The target was the integrase catalytic domain of the Gag-Pro-Pol polyprotein from sheep pulmonary adenomatosis virus.

Target sequence: RGLRPNHLWQTDVTHIPQFGRLKYVHVSIDTFSNFLMASLHTGESTRHCIQHLLFCFSTSGIPQTLKTDNGPGYTSRSFQRFCLSFQIHHKTGIPYNPQGQGIVERAHQRIKHQLLKQKKGNELYSPSPHNALNHALYVLNFLTLDTEGNSAAQRFWGER

Starting minibinder sequence: DDKAKKFLSKIYDLKKVTIRKTTHKYKDEDKVKFIVTQIKVYDKKTGKEKAGLAFLYDVEENKLSAYFKDKNGVYKVEIDEDGNLKIVPISN

Computed backbone of the complex, before any changes:
């Protein structure tokens, strides 16, 4: 949906109960490239949302526009001030628009499916939640190819 | 920070790279809420960024998180009680 890398991100929170206290998975996706960014937190409050985004900014850049749902972590005055301080245009979406709203939801499903495949593929593989997530993101960002043979990472960073 | 430099020396020849450190304080209502420190590694010959470390300090929780980025992706870094850094391994 974005016109270039870091033009438009969608961000949302999903739950993976198997991760226990870290079950809150904050996911951001660059809608141009489908590059996935995710981190684990103990909640979905505004402070957790800001922590996730600061992590994303420090590693991947800052979007011009950030689209979220109307969850309480994203609708607070503190979150609005955060977006303003980074010159980010914050948009909330209507969940019924699958073209603009479904991208991050499909990303949640891809992450969950990849995590399940990792567990089935190696019963001795008992990683921390952070390790499991890192492995899933690596597969989805670098090993999964589009019809032209490019990964999400290649589309996000260019040239690669 | 000596621990970050020691960590990077295990991966990169420090004579062949340039290291840049920046620190940003995120404030809300005139209170510092988070401190983000980035340590970026550049190839001396090309000037291109090769890798980076990022530290996110949550002032109110007194909690430090660390992340490492290279051409392969972004990784959570574990910090032990002595301040030593360890990358959470990625799968091939």
């Amino acid at each position: 949906r974005g016109l270039r890398p870091n033009h438009l991100w969608q961000t949302d929170v999903t739950h993976i109960p198997q991760f226990g206290r870290l079950k809150y998975v904050h996911v951001s996706i660059d809608t141009f490239s489908n590059f996935l960014m995710a981190s684990l937190h103990t909640g979905e409050s505004t402070r957790h949302c800001i922590q996730h985004l600061l992590f994303c900014f420090s590693t991947s850049g800052i979007p011009q526009t950030l689209k979220t749902d109307n969850g309480p972590g994203y609708t607070s005055r503190s979150f609005q001030r955060f977006c303003l301080s980074f010159q980010i245009h914050h948009k909330t979406g209507i969940p019924y628009n699958p073209q603009g709203q479904g991208i991050v939801e499909r990303a949640h499903q891809r992450i969950k499916h990849q995590l399940l495949k990792q567990k089935k593929g190696n019963e001795l593989y008992s990683p921390s939640p952070h390790n499991a997530l890192n492995h899933a993101l690596y597969v989805l960002n670098f090993l999964t190819l589009d019809t032209e043979g490019n990964s999400a990472a290649q589309r996000f960073w260019g040239e690669r | 920070d000596d621990k970050a430099k020691k960590f990077l020396s295990k991966i990169y020849d420090l004579k062949k790279v340039t290291i840049r450190k920046t620190t940003h304080k995120y404030k809300d209502e005139d209170k510092v809420k988070f401190i983000v420190t980035q340590i970026k590694v550049y190839d001396k010959k090309t000037g291109k960024e090769k890798a980076g470390l990022a530290f996110l300090y949550d002032v109110e929780e007194n909690k430090l998180s660390a992340y490492f980025k290279d051409k392969n992706g972004v990784y959570k870094v574990e910090i032990d009680e002595d301040g030593n850094l360890k990358i959470v391994p990625i799968s091939n």

Every structure and binding effect described here was predicted by computation, not measured.

## Round 1

We began with p.Tyr75Trp, in the binder's fifth strand, where the tyrosine only grazed the target's Asn134. Following this change, the complex showed impaired predicted binding. The variant could not be placed reliably on the target. Perhaps the larger ring was hard to accommodate, but so faint a contact explained little.

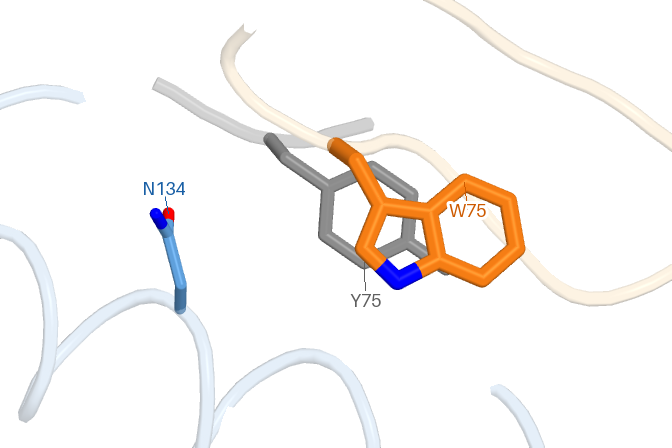
Here is p.Tyr75Trp beside the target's Asn134, with the old side chain gray, the new one orange and target residues blue, as in all the close-ups. Here and below, any dashes link polar atoms that lie close in one sampled model; the description keeps to bonds found in a majority of the models.

## Round 2

Next came p.Lys71Met, at a binder loop residue that brushed the target's Phe142. The prediction left the binder holding on about as tightly, so we kept the starting design. Methionine made the same glancing contact, suggesting that the charge here mattered little.

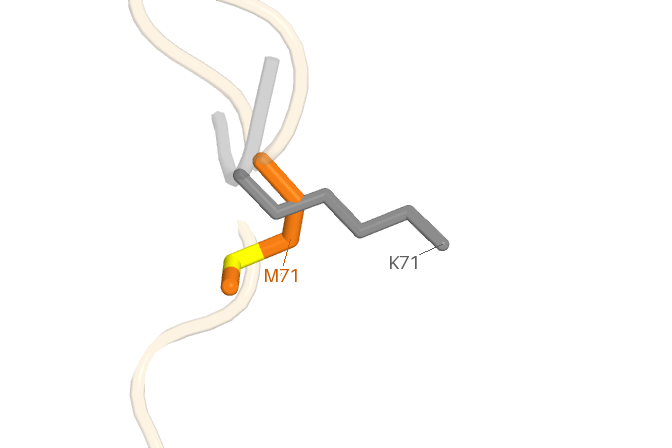
This view shows p.Lys71Met, with no target residue near enough to draw.

## Round 3

The binder's Val88, in a loop, rested against the target's Asn131. When we introduced p.Val88Thr, what we saw was looser predicted binding, with no trustworthy arrangement of the complex. Threonine has nearly valine's shape but trades a methyl for a hydroxyl, so this spot may have preferred a nonpolar surface.

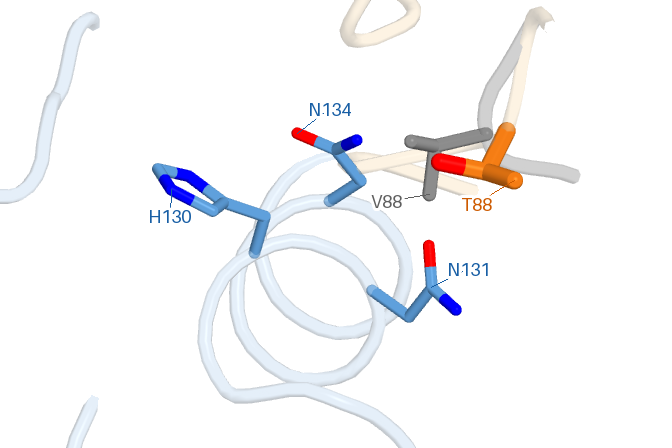
Here p.Val88Thr is overlaid on the earlier design's pose, near the target's His130, Asn131 and Asn134.

## Round 4

This round paired p.Glu61Tyr with p.Ser65Lys. The binder's loop residue Glu61 just reached the target's Arg47, while Ser65, in the fourth strand, had no lasting contact. The pair seemed to diminish predicted affinity. Losing an acid and adding a base might have been unwelcome near an arginine, but the modelled placement was too uncertain to tell.

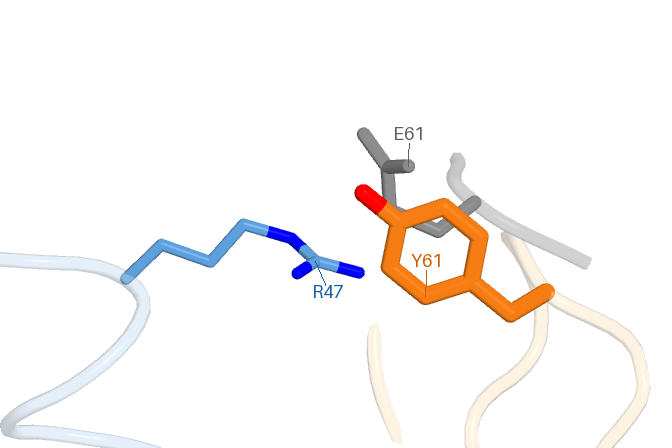
We see p.Glu61Tyr next to the target's Arg47.

## Round 5

We then tried p.Glu61Asp with p.Pro89Leu, at binder loop positions that lightly touched the target's Arg47 and Asn131, respectively. Following these changes, the complex showed poorer computed binding and no dependable geometry. Aspartate shortened the acid's reach and leucine removed proline's backbone constraint, and either could have been responsible.

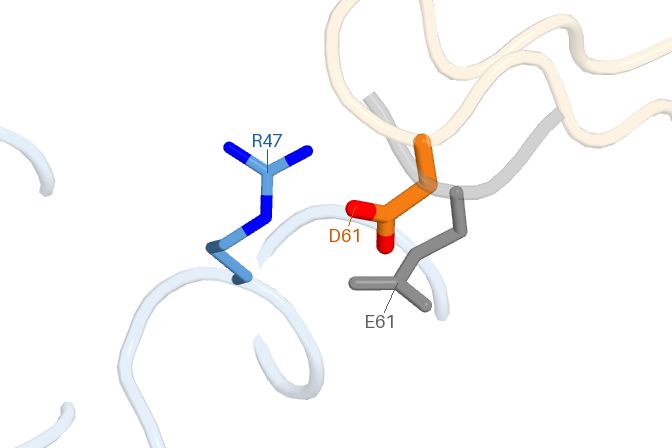
This is p.Glu61Asp with the target's Arg47.

## Round 6

Here p.Glu61Tyr came with p.Lys69Tyr. Besides Glu61's faint contact with the target's Arg47, this involved the binder's fourth-strand Lys69, which hydrogen-bonded to the backbone of target Thr59 and lay against Thr59 and Trp157. Probably, going by the prediction, the pair left the binder holding less tightly. With no credible docked structure, we could not blame either tyrosine alone.

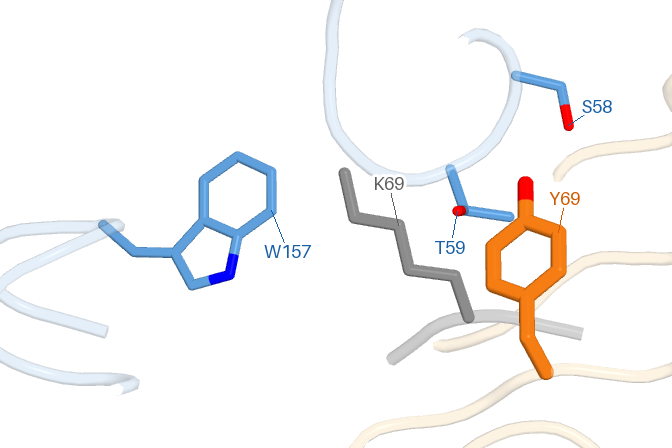
Here is p.Lys69Tyr among the target's Ser58, Thr59 and Trp157.

## Round 7

This round combined p.His24Thr, p.Lys69Arg and p.Ser91Glu. The binder's His24, in the first strand, skimmed the target's Phe86, Lys69 engaged target Thr59 and Trp157, and the loop residue Ser91 had no regular partner. When we introduced them, we saw weaker predicted binding. Arginine preserved the charge at 69, but the complex was too uncertain to show which change mattered.

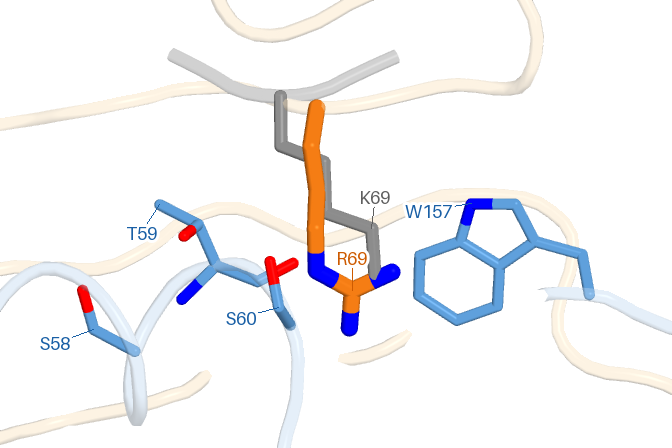
This view places p.Lys69Arg by the target's Ser58, Thr59, Ser60 and Trp157.

## Round 8

Still on the starting design, we combined p.Ala54Leu with p.Lys69Tyr. The binder's Ala54, in the third strand, scarcely reached the target's Ser58, and Lys69 had its contacts with target Thr59 and Trp157. The pair seemed to enhance predicted affinity greatly, and this became the best design so far.

The binder's new Leu54 nestled against the target's Phe55 and Ser58. Tyr69 stayed against Thr59 but gave up the hydrogen bond and Trp157. Elsewhere, the binder's Phe34 and Asp58 leaned on target Arg47, and Val88 gained a backbone hydrogen bond to Asn131, while Asp58 lost its bond to Gln51. Leucine plausibly covered a nonpolar helix surface that alanine was too short to reach, though the credit belonged to the pair.

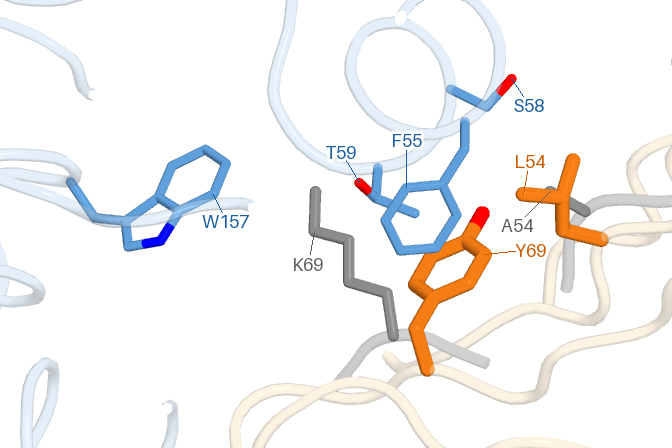
Here p.Lys69Tyr and p.Ala54Leu appear with the target's Phe55, Ser58, Thr59 and Trp157.

## Round 9

To that design we added p.Glu61Tyr, p.Ser65Lys and p.Pro89Gly. The binder's Glu61 now rested on the target's Arg47, Ser65 grazed Gln51, and Pro89 made a backbone hydrogen bond to Asn131. Following these changes, the complex showed improved predicted binding, and we carried all three forward.

Tyr61 lay against Arg47, Lys65 hydrogen-bonded to the target's His41 and Gln51, and Gly89 only brushed Asn131. The binder's Asp58 recovered its bond to Gln51 but packed less against Arg47, Asn72 met target Tyr138, and Tyr26 left target Ile50. Lysine's length likely let it reach partners that serine could not. Yet the same changes at 61 and 65 had fared badly in round 4, so their value apparently depended on Gly89, the round 8 changes, or both.

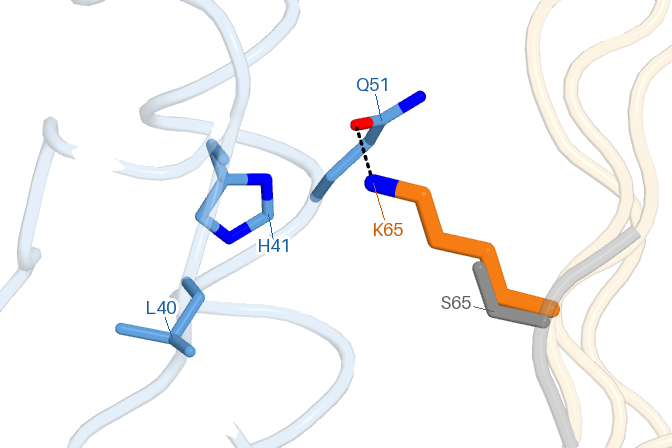
We see p.Ser65Lys with the target's Leu40, His41 and Gln51.

## Round 10

Next were p.Phe34Met, p.Lys65Tyr and p.Lys71Ile. The binder's Phe34, in the second strand, sat against the target's Arg47, Ile50, Gln51 and Leu54. Lys65 bonded to target His41 and Gln51, and Lys71 skimmed Phe142. The prediction left the binder holding far less tightly, without a believable placement. Removing both a well-packed ring and lysine's hydrogen-bonding amine may have cost too much.

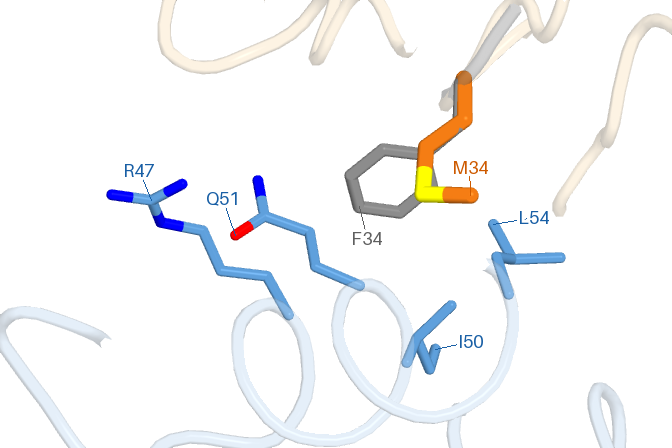
Here p.Phe34Met is superimposed on the earlier design's pose, beside the target's Arg47, Ile50, Gln51 and Leu54.

## Round 11

The binder's loop residue Glu49 had no persistent contact with the target. When we introduced p.Glu49Gln, what we saw was tighter predicted binding, making this the best design so far. Gln49 had no steady partner either. The binder's Tyr75 settled against target Asn134, while Gln38 lost its hydrogen bond to the backbone of target Ser58. Removing a negative charge may have acted indirectly, but the contacts did not explain the gain.

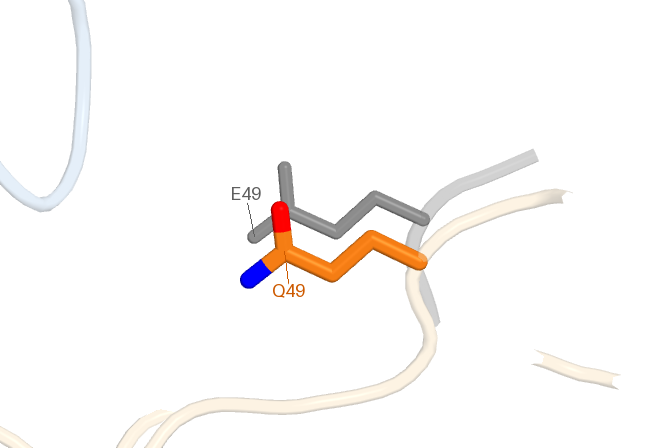
This shows p.Glu49Gln, with no target residue close enough to include.

## Round 12

We then paired p.Leu54Ala with p.Lys76Leu. The binder's Leu54 lay against the target's Phe55 and Ser58, and its fifth-strand Lys76 against His130. The pair seemed to diminish predicted affinity sharply.

Ala54 hardly reached Ser58, and Leu76 had no stable contact. The binder's Lys65 lost its hydrogen bonds and Tyr75 left target Asn134, although Gly89 gained a backbone bond to Asn131. This fitted the idea that position 54 needed bulk, but losing the long lysine could also have contributed.

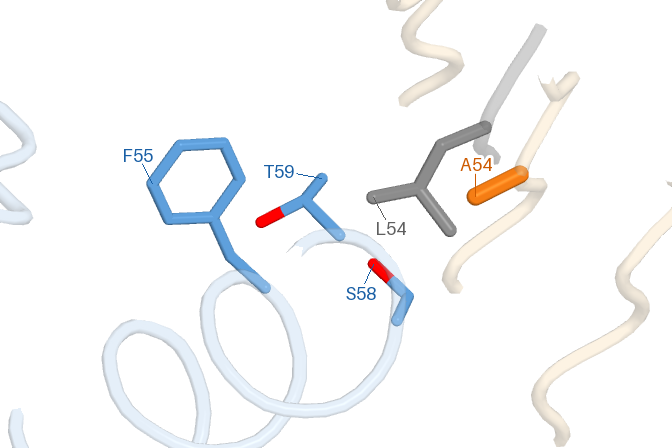
Here is p.Leu54Ala facing the target's Phe55, Ser58 and Thr59.

## Round 13

The change p.Asn72Gln lengthened a binder loop residue that rested on the target's Tyr138. Following it, the complex showed essentially unchanged predicted binding, and we kept asparagine. Glutamine met the same ring, so either amide apparently served.

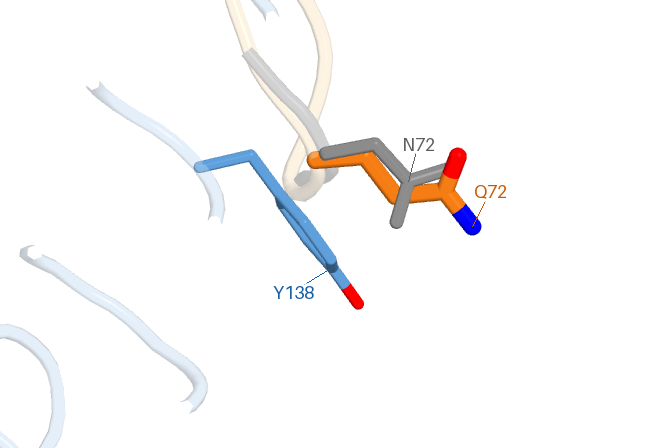
We see p.Asn72Gln alongside the target's Tyr138.

## Round 14

This round joined p.Tyr61Phe and p.Ile90Leu, both in binder loops. Tyr61 lay against the target's Arg47, while Ile90 had no consistent contact in this design. Probably, they left the modelled binder holding just as tightly, and neither was kept. Phe61 still met Arg47 and Leu90 remained unengaged, while the binder's Asn72 and Tyr75 slipped off target Tyr138 and Asn134. The tyrosine hydroxyl at 61 therefore looked dispensable.

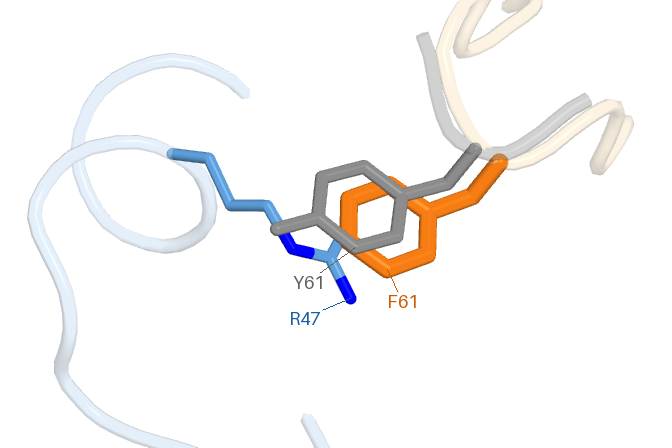
This is p.Tyr61Phe next to the target's Arg47.

## Round 15

Here we combined p.Phe34Met, p.Asn72Trp and p.Lys76Thr. The binder's Phe34 covered the target's helix from Arg47 to Leu54, Asn72 touched Tyr138, and Lys76 touched His130. When we introduced them, we saw much looser predicted binding and no convincing complex. Losing the ring at 34 was again a suspect, as were the bulky tryptophan and the shorter side chain at 76.

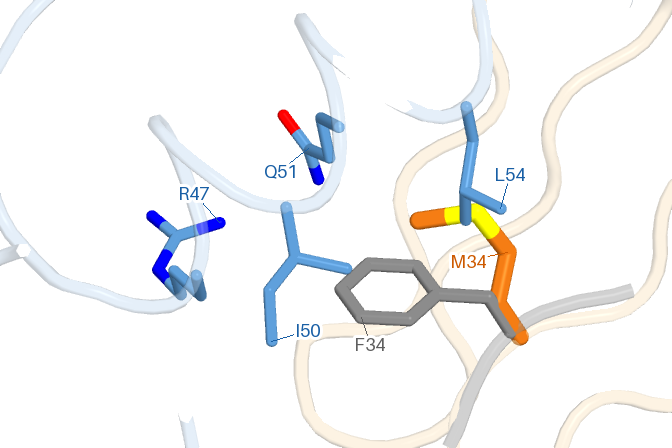
Here p.Phe34Met is laid over the earlier design's pose, with the target's Arg47, Ile50, Gln51 and Leu54.

## Round 16

Next came p.Tyr61Glu with p.Tyr69Met, replacing binder rings that rested on the target's Arg47 and Thr59, respectively. The pair seemed to reduce predicted affinity. Glu61 stayed against Arg47 and even formed a salt bridge, and Met69 still met Thr59, but the binder's Asn72 left target Tyr138. An exposed salt bridge competes with water, and may not have repaid the loss of one or both broad aromatic surfaces.

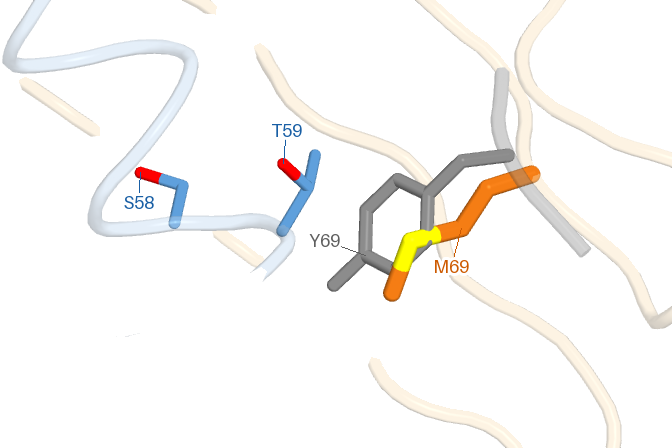
This view shows p.Tyr69Met near the target's Ser58 and Thr59.

## Round 17

We tried p.Phe34His with p.Gln38Lys, both in the binder's second strand. Phe34 packed against the target's Arg47, Ile50, Gln51 and Leu54, and Gln38 against Ser58. Following these changes, the complex showed severely impaired predicted binding and could not be modelled with confidence. A smaller, polar ring probably suited isoleucine and leucine poorly, though the added charge at 38 might also have hurt.

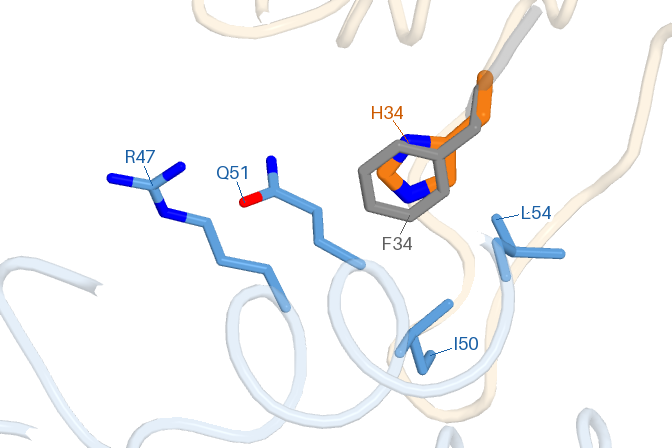
Here p.Phe34His is set onto the earlier design's pose, by the target's Arg47, Ile50, Gln51 and Leu54.

## What the predictions favored

The best design overall came from round 11 and carried p.Glu49Gln, p.Ala54Leu, p.Glu61Tyr, p.Ser65Lys, p.Lys69Tyr and p.Pro89Gly. Its predicted binding was far better than the starting design's, and its interface was modelled with confidence.

Final sequence: DDKAKKFLSKIYDLKKVTIRKTTHKYKDEDKVKFIVTQIKVYDKKTGKQKAGLLFLYDVEYNKLKAYFYDKNGVYKVEIDEDGNLKIVGISN

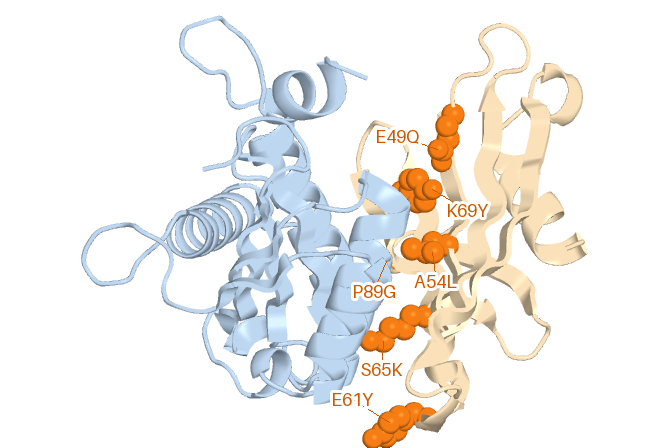
The whole final complex is shown with the target pale blue, the binder pale orange, and side chains that differ from the start as orange spheres.

The predictions favored a binder that laid nonpolar side chains along the target's helix from Arg47 to Thr59. The binder's Phe34 and Val36 covered target Leu54, while its own Leu54, Leu56, Tyr67 and Val74 gathered around target Phe55. Aromatic rings at binder positions 61 and 69 flanked this patch, on Arg47 and Thr59, though both were gained alongside other changes.

Around that core, the models favored well-placed polar groups. The binder's Asp58 paired with target Arg47 and Gln51, and Lys65 reached His41 and Gln51. Its Asp28 and Glu29 formed salt bridges with target Arg81, next to Tyr26 on Phe82 and Phe86, although these binder residues were never varied. On the target helix carrying His130, Asn131 and Asn134, the favored binder residues were Lys76, Val88 and Tyr75, respectively. Away from the interface, neutral glutamine was preferred to glutamate at binder position 49.

The clearest binder changes to avoid were tryptophan at 75 and threonine at 88, each of which weakened predicted binding alone. Every variant that replaced Phe34 or shrank Leu54 or Lys76 also fared poorly, though always with other changes present. And the predictions favored judging changes in context, since substitutions that lost in one combination ended up in the best design through another.